A nanobody against a Bacteroidota anti-sigma factor antagonist

An arginine stands on a helix of this anti-sigma factor antagonist from Bacteroidota, offering a positive charge at its tip and a hydrocarbon stem along its length. Around it lie serines, a glutamate and hydrophobic side chains, with a loop nearby. The binder is a nanobody, numbered sequentially along its chain rather than by an antibody convention. All structures and outcomes here are computed, and none has been tested by experiment.

Target sequence: MKYELEEQDKYTIITLKQEKVDSSIAPDIKSKLVKMHAEGVGNLVIDLADVKYMDSSGLSALLVGNRLFTEDGGDFILCNISDHVMKLINISQLDKVLSIVQNKEEAVDLVYMNELEREFKKENPDGE

Starting nanobody: EVQLVESGGGLVQAGGSLRLSCVASGIDVSRYVLAWYRQPPGNERDWVATISNKGTVYADSVKGRFTVSRDNAKNTLYLQMNSLEPEDTATYYCWDADDDIWGQGTLVTVSS

Computed backbone of the complex, before any changes:
Amino acid sequence: MKYELEEQDKYTIITLKQEKVDSSIAPDIKSKLVKMHAEGVGNLVIDLADVKYMDSSGLSALLVGNRLFTEDGGDFILCNISDHVMKLINISQLDKVLSIVQNKEEAVDLVYMNELEREFKKENPDGE
Amino acid sequence: EVQLVESGGGLVQAGGSLRLSCVASGIDVSRYVLAWYRQPPGNERDWVATISNKGTVYADSVKGRFTVSRDNAKNTLYLQMNSLEPEDTATYYCWDADDDIWGQGTLVTVSS
Repeated sequence: MKYELEEQDKYTIITLKQEKVDSSIAPDIKSKLVKMHAEGVGNLVIDLADVKYMDSSGLSALLVGNRLFTEDGGDFILCNISDHVMKLINISQLDKVLSIVQNKEEAVDLVYMNELEREFKKENPDGE
Repeated sequence: EVQLVESGGGLVQAGGSLRLSCVASGIDVSRYVLAWYRQPPGNERDWVATISNKGTVYADSVKGRFTVSRDNAKNTLYLQMNSLEPEDTATYYCWDADDDIWGQGTLVTVSS
């Protein structure tokens, strides 16, 4: 599968360079997400701007990634979602499970806000 | 191999209660995104509820009457259905969203 990575100190952005995310590439996406998590990526943004079509196998791959990253207290955020992909998510109300924002800039802002909250909670409860 | 087996369906009168089970193998129900769907006779599958590490979400039509729970020791997902109505008549399926795997379903018939 084709993708681009932007690696930063507090997050990584993976941009899927695939028009269709279906059963032909869903296993590769799952493997990549597992590998990124195993390599220590804590906060991941998935940019779906180029994705025009997705089926349930593609959605399943995203849910695996969501579980992996959020289990460890990190972020897994989707952005730039097409109407078709959003419709697929909404049928099962998985928009309540997945973190979805409109664009990449909002996703990065959310990562930094969540990291700040996590750092505040770690330091000291009386340090409000 | 991931498998989901639903059970607990049957005939029940309106106003009654029924508990469905979905026994899973090959997955850890405590960590996966799982859902209940139902298919009324002659209709398409309708979403009922989803459970994840972020909690449980219900369709408006069942909210307050149905409850999803899980027993991690038995690797089992439950659907407790109370105040059943004839409109709840359907084949009920559990879905492992993480693997895109469905069970074979269990039939619930609610008579008036």

At the outset, the nanobody's R31 and Y32 in CDR1 and D98 in CDR3 gather around that arginine, the target's R67. CDR3 also meets the target's S56 and S60, while CDR2 and the framework face the stretch from target S92 to V97. Every mutation is made in the nanobody, and each candidate is built on and compared with the current lead, initially the starting design.

Candidate 1. D100L replaces a CDR3 aspartate that lies against the target's S56 and hydrogen bonds to it. The mutation is predicted to impair binding. No reliable pose emerges, so new contacts cannot be read. Leucine cannot form that hydrogen bond, which may matter in this early interface.

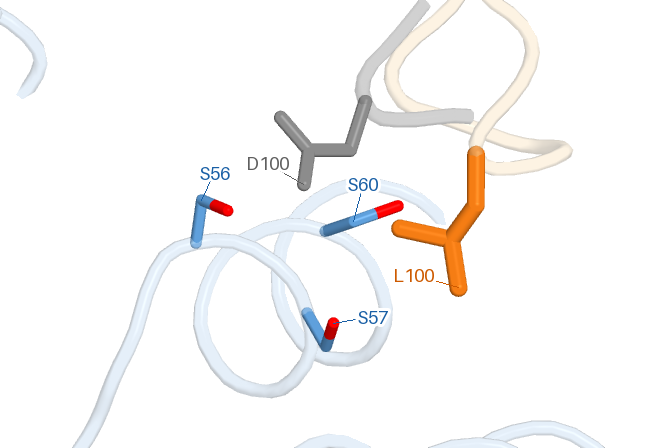
D100L beside target S56, S57 and S60, with the old side chain gray, the new one orange and target residues blue. Dashes in these pictures mark polar contacts in a single prediction; the text goes by what most predictions agree on, which may be fewer bonds.

Candidate 2. S52I puts isoleucine in place of a CDR2 serine that only grazes the target's V97. The result is a predicted loss, and the placement of the nanobody is uncertain. Isoleucine branches close to the backbone, where there may be little room.

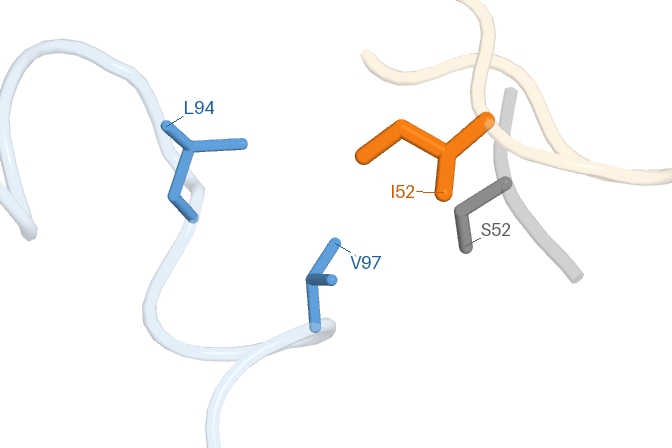
S52I with target L94 and V97.

Candidate 3. Y32F removes the hydroxyl from the CDR1 tyrosine resting on the target's R67. The change is predicted to be harmless, though it offers no advantage and is not kept. The ring may be enough at this stage, but without a trustworthy pose that reading is tentative.

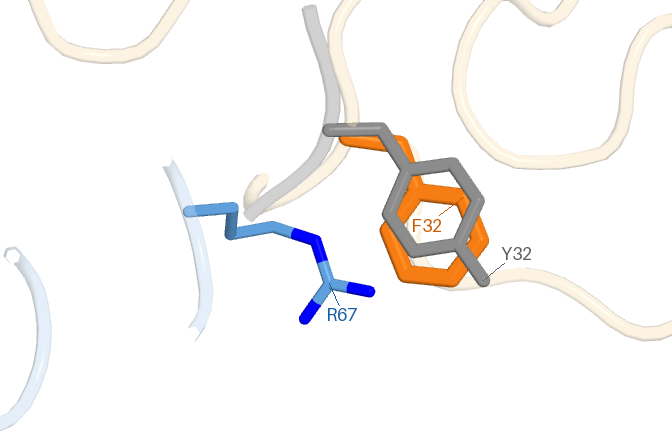
Y32F next to target R67.

Candidate 4. R31S+S52T alters two loops. The nanobody's R31 forms a salt bridge with target E71 while sitting near the like charge of target R67, and its S52 brushes target V97. The pair is computed to be unfavorable. The complex is poorly defined, and either the lost salt bridge or the branched threonine could be responsible.

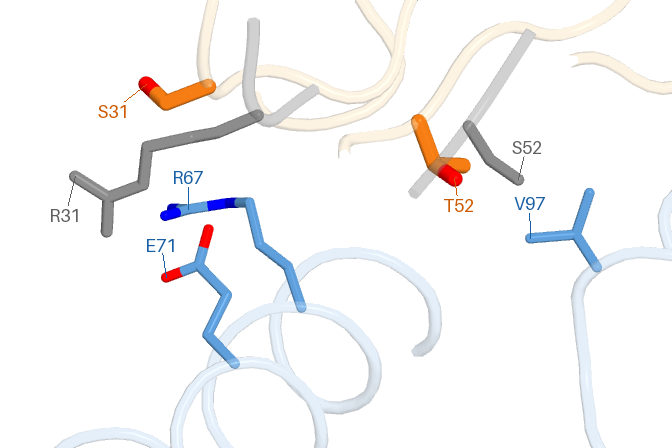
R31S+S52T with target R67, E71 and V97.

Candidate 5. Y32R+D98K replaces the tyrosine lying on the target's R67 and the aspartate that forms a salt bridge with it; that aspartate's backbone also hydrogen bonds to target S60. Predicted binding declines, and no dependable pose is found. Placing two positive side chains near an arginine, while removing its acidic partner, probably causes repulsion.

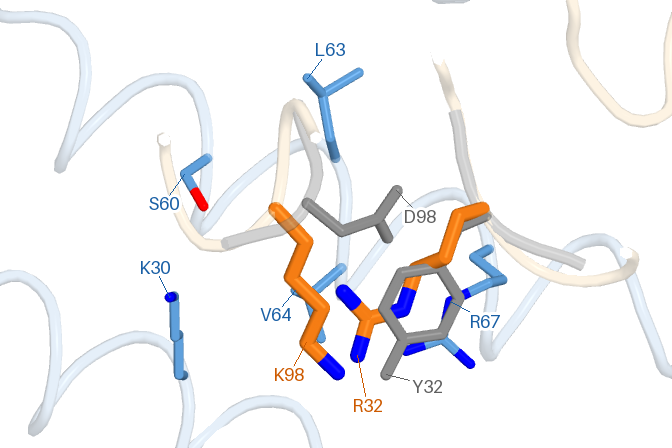
Y32R+D98K laid onto the earlier design's pose, with target S60, L63, V64 and R67.

Candidate 6. D100T returns to the aspartate hydrogen bonded to the target's S56. This substitution is predicted to be harmful, and the binding geometry remains unresolved. Threonine can hydrogen bond, so that ability alone seems insufficient here; its short, branched shape may be a poor fit.

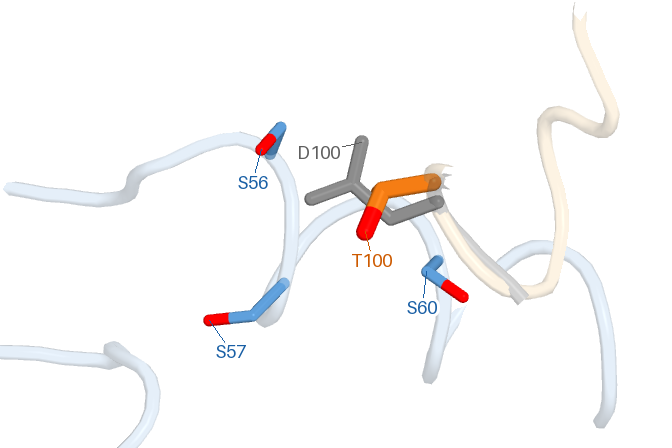
D100T laid onto the earlier design's pose, near target S56, S57 and S60.

Candidate 7. V57Q+D98E changes a CDR2 valine in faint contact with target Q93 and K96, and lengthens the acid paired with target R67. A large predicted gain makes this the current lead. The nanobody's Q57 now lies against target K96, while E98 keeps the salt bridge and adds packing on target L63 and R67. Glutamate's extra methylene plausibly lets it cover hydrophobic surface while still reaching the charge, although the two mutations cannot be credited separately.

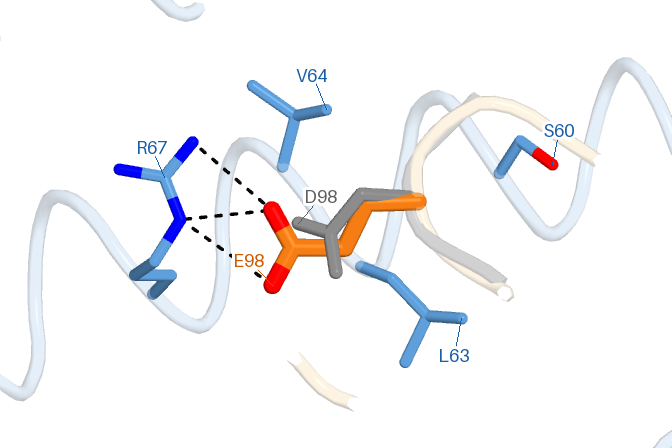
D98E among target S60, L63, V64 and R67.

Candidate 8. Y32G strips away the ring that rests on the target's R67. The mutation is computed to be unfavorable. Glycine makes no lasting contact with the target, and the likely costs are lost cover for the arginine and a more flexible CDR1.

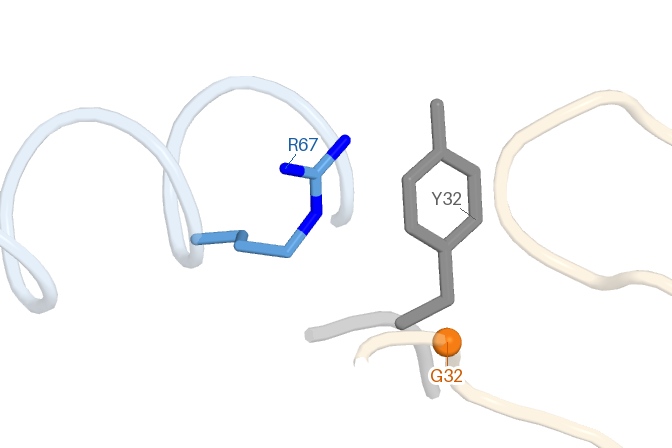
Y32G and target R67.

Candidate 9. S52V+K54Q replaces two CDR2 residues that pack against the target's V97 in the current lead, with K54 also hydrogen bonding to its backbone. Together they are predicted to impair binding severely, and no credible pose results. Valine is branched at its first side-chain carbon, like the isoleucine and threonine tried at 52, so shape is a suspect. Losing the lysine could also contribute.

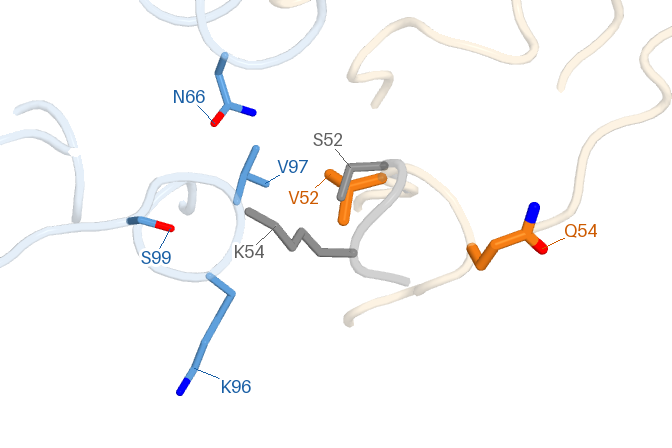
S52V+K54Q laid onto the earlier design's pose, with target N66, K96, V97 and S99.

Candidate 10. L34M+A97I changes a CDR1 leucine with no persistent target contact and a CDR3 alanine whose backbone hydrogen bonds to target S60. The outcome is a large predicted loss. Yet the nanobody's I97 keeps that bond and reaches target L63 and L94, while M34 stays out of contact. Its V33 and W95 also gain packing, and its Y37 hydrogen bonds to target S92. These added contacts do not explain the result.

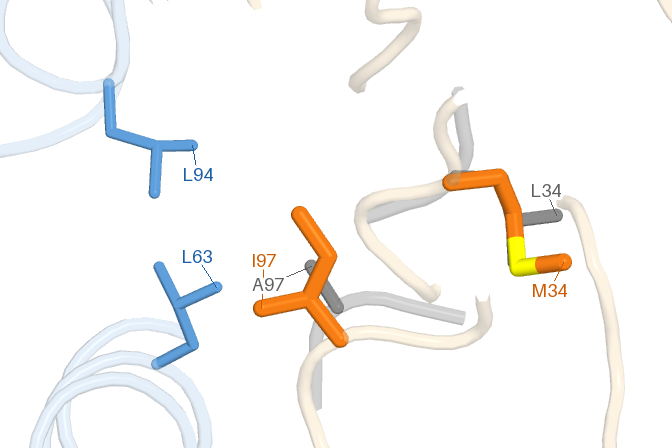
L34M+A97I with target L63 and L94.

Candidate 11. S52W+D100E enlarges the serine against target V97 and the aspartate bonded to target S56. The combination is predicted to improve binding and becomes the current lead. The nanobody's W52 spreads over target K96 and V97, and E100 retains the hydrogen bond while extending onto target S60. Elsewhere, K54 loses its hydrogen bond, and E98 trades packing on target R67 for a backbone bond to target S60. A flat ring, unbranched at the first carbon, may suit the target's loop, but neither mutation is tested alone.

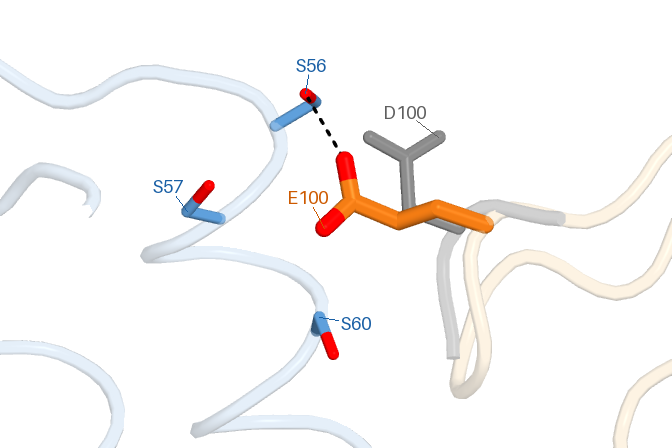
D100E alongside target S56, S57 and S60.

Candidate 12. E98Y replaces the glutamate that pairs with target R67, packs on target L63 and V64, and bonds through its backbone to target S60. It is computed to be strongly unfavorable, with no well-defined complex. Tyrosine offers hydrophobic surface but no negative charge, so the lost salt bridge is a likely cause, perhaps compounded by the ring's bulk.

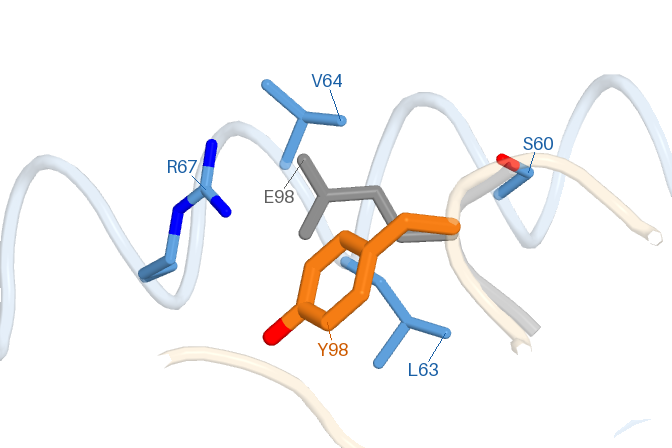
E98Y with target S60, L63, V64 and R67.

Candidate 13. Y32Q+N53D exchanges the tyrosine on target R67 and a CDR2 asparagine at the edge of target T70. Predicted binding falls sharply. The nanobody's Q32 hydrogen bonds to the arginine without the former packing, and D53 has no stable contact. A hydrogen bond may be a poor substitute for the ring, though the new acid could carry its own cost.

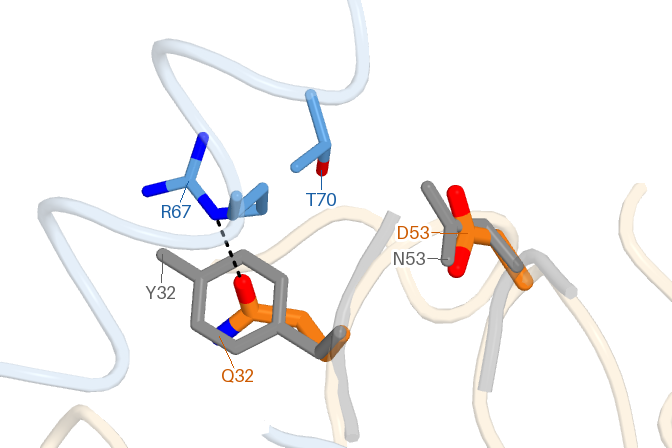
Y32Q+N53D near target R67 and T70.

Candidate 14. Y32V+E100L replaces the ring on target R67 and the glutamate that bonds to target S56 and packs on S56 and S60. The pair is predicted to be neutral and is not carried forward. The nanobody's V32 scarcely reaches the arginine, but L100 still covers both serines. Its N53 gains a hydrogen bond to target T70 and E98 packs on target R67 again, while R31 and V33 lose packing. These shifts may offset one another. Leucine's different showing in candidate 1 suggests that its effect depends on the surrounding interface.

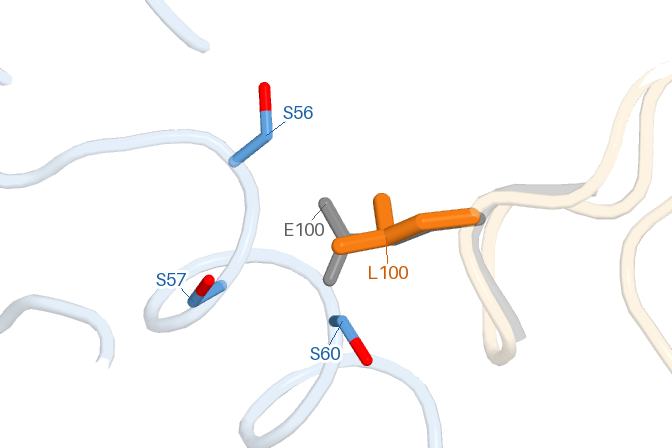
E100L against target S56, S57 and S60.

Candidate 15. E100R reverses the charge of the side chain lying along the target's S56 and S60. Predicted binding is essentially unchanged, and the current lead keeps its glutamate. Arginine preserves the hydrogen bond to target S56 and packs on S56, S57 and S60. Since these serines are uncharged, reach probably matters more than the sign of the charge.

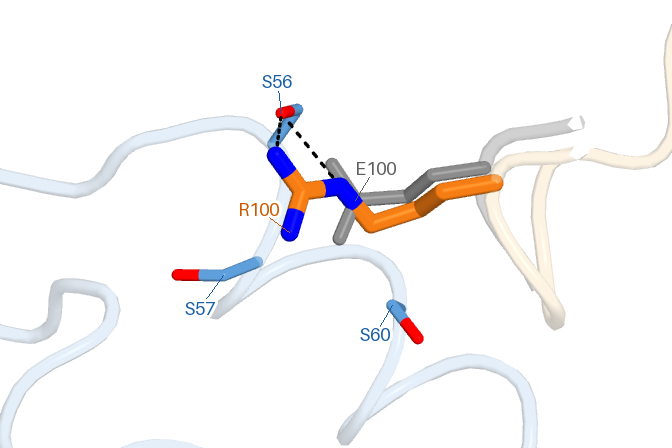
E100R with target S56, S57 and S60.

Candidate 16. R31L replaces the CDR1 arginine that packs on target E71 and forms a salt bridge with it, close to the positive target R67. The mutation is predicted to be helpful, and this candidate becomes the current lead. The nanobody's L31 packs on both target residues, and E98 regains its packing on target R67. Relief of repulsion, together with nonpolar contact along the two stems, apparently outweighs the salt bridge. The serine of candidate 4 also removes the charge, but offers little surface and comes with a second mutation.

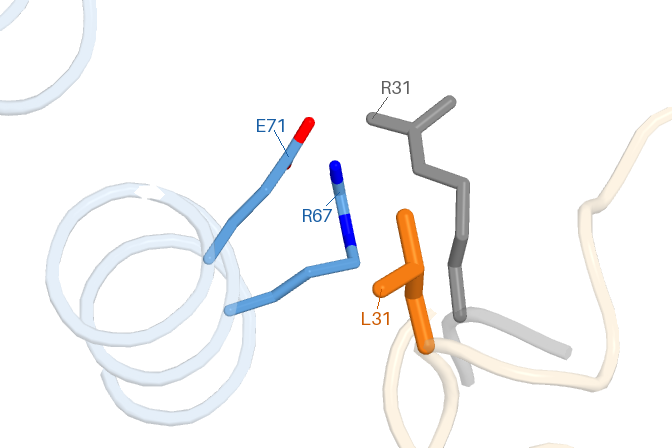
R31L beside target R67 and E71.

Candidate 17. Y32R+N53G changes the tyrosine, which now both packs on and hydrogen bonds to target R67, and the asparagine skimming target T70. A steep predicted loss follows. The nanobody's R32 brings a like charge close to target R67, G53 makes no sustained contact, and both L31 and E98 lose their packing on that arginine. Repulsion may be unsettling the whole cluster.

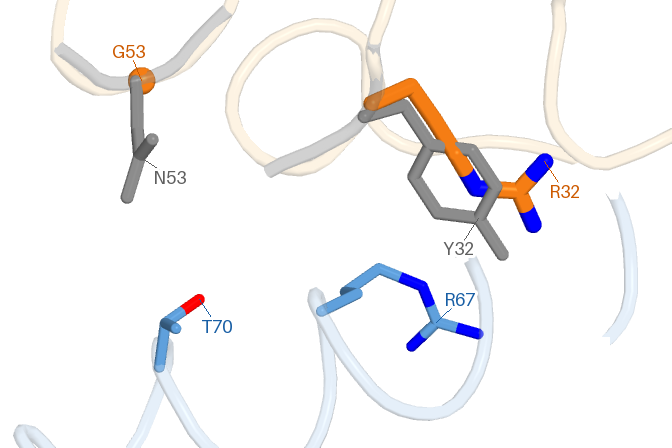
Y32R+N53G with target R67 and T70.

Candidate 18. Y32R alone replaces the same tyrosine, with its packing and hydrogen bond to the target's R67. It is predicted to be very harmful. The like charges again sit close together, and the nanobody's L31 and E98 again lose their packing on target R67. This mutation is therefore sufficient for a loss like that of candidate 17, probably by substituting repulsion for a favorable contact.

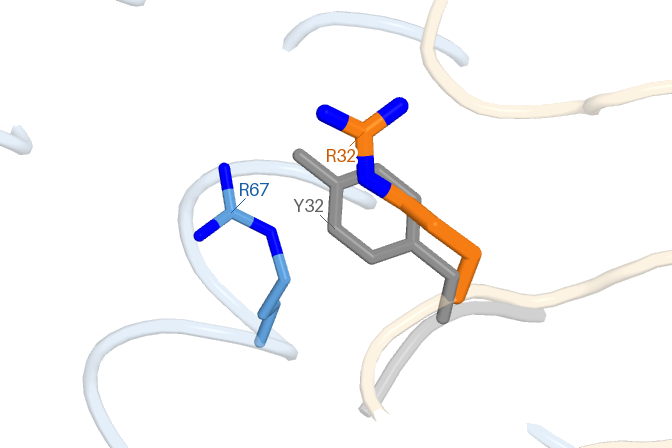
Y32R facing target R67.

Candidate 19. Y32L+N53D replaces the tyrosine bonded to target R67 and the asparagine lightly touching target T70. The pair is computed to be highly unfavorable. The nanobody's L32 and D53 make only glancing contact with those respective partners. Losing the ring is a plausible cause, but valine at 32 is tolerated in candidate 14, so N53D, shared with candidate 13, may be partly or largely responsible.

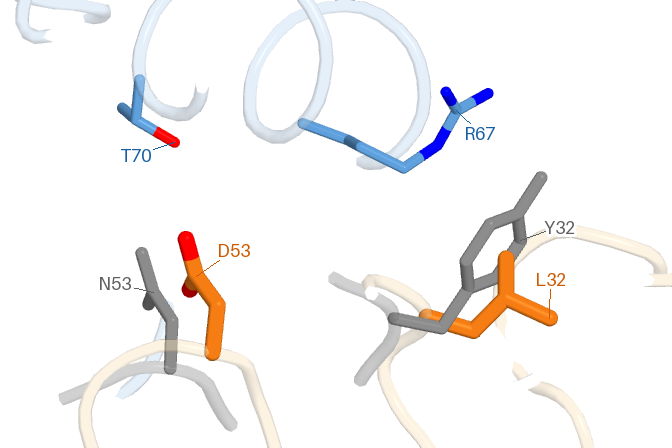
Y32L+N53D with target R67 and T70.

The best design overall is candidate 16, carrying R31L+S52W+V57Q+D98E+D100E. It has a confidently modelled interface and is predicted to bind far better than the starting nanobody.

Final nanobody: EVQLVESGGGLVQAGGSLRLSCVASGIDVSLYVLAWYRQPPGNERDWVATIWNKGTQYADSVKGRFTVSRDNAKNTLYLQMNSLEPEDTATYYCWDAEDEIWGQGTLVTVSS

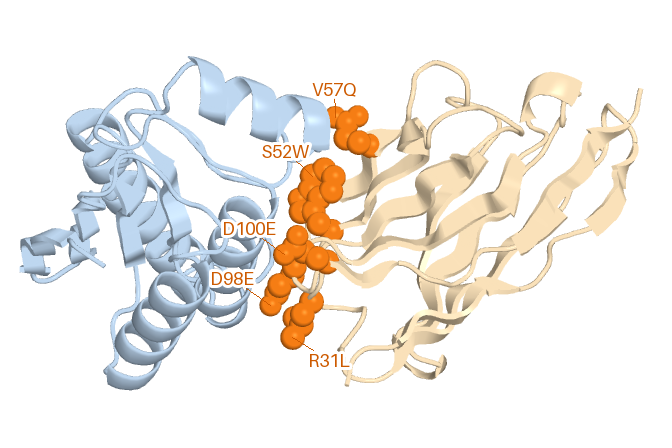
The whole final complex, with the target pale blue, the nanobody pale orange and side chains that differ from the start as orange spheres.

The predictions favor a binder that meets the target's R67 with both opposite charge and packing. At nanobody position 98 they favor glutamate, which forms the salt bridge while lying over target L63 and V64. At 31 they favor leucine against the stems of target R67 and E71. At 32, tyrosine supplies packing and a hydrogen bond; phenylalanine, and valine paired with E100L, are tolerated in earlier leads without a predicted gain.

On the target's loop, the favored arrangement is tryptophan at nanobody position 52 across target K96 and V97, with glutamine at 57 on target K96, though each arrives with a partner mutation. The nanobody's V33 and W47 add packing on target V97 and Q93, respectively. Position 100 is more permissive in the developed interface, where a side chain long enough to cover target S56 and S60 appears to serve with either charge.

The predictions argue against positive charge beside the target's R67, against removing the acid at nanobody position 98, and against glycine at 32. With less certainty, they also disfavor side chains branched near the backbone at 52, aspartate at 53, and the combined enlargement at 97 and substitution at 34, whose extra contacts come with poorer predicted binding.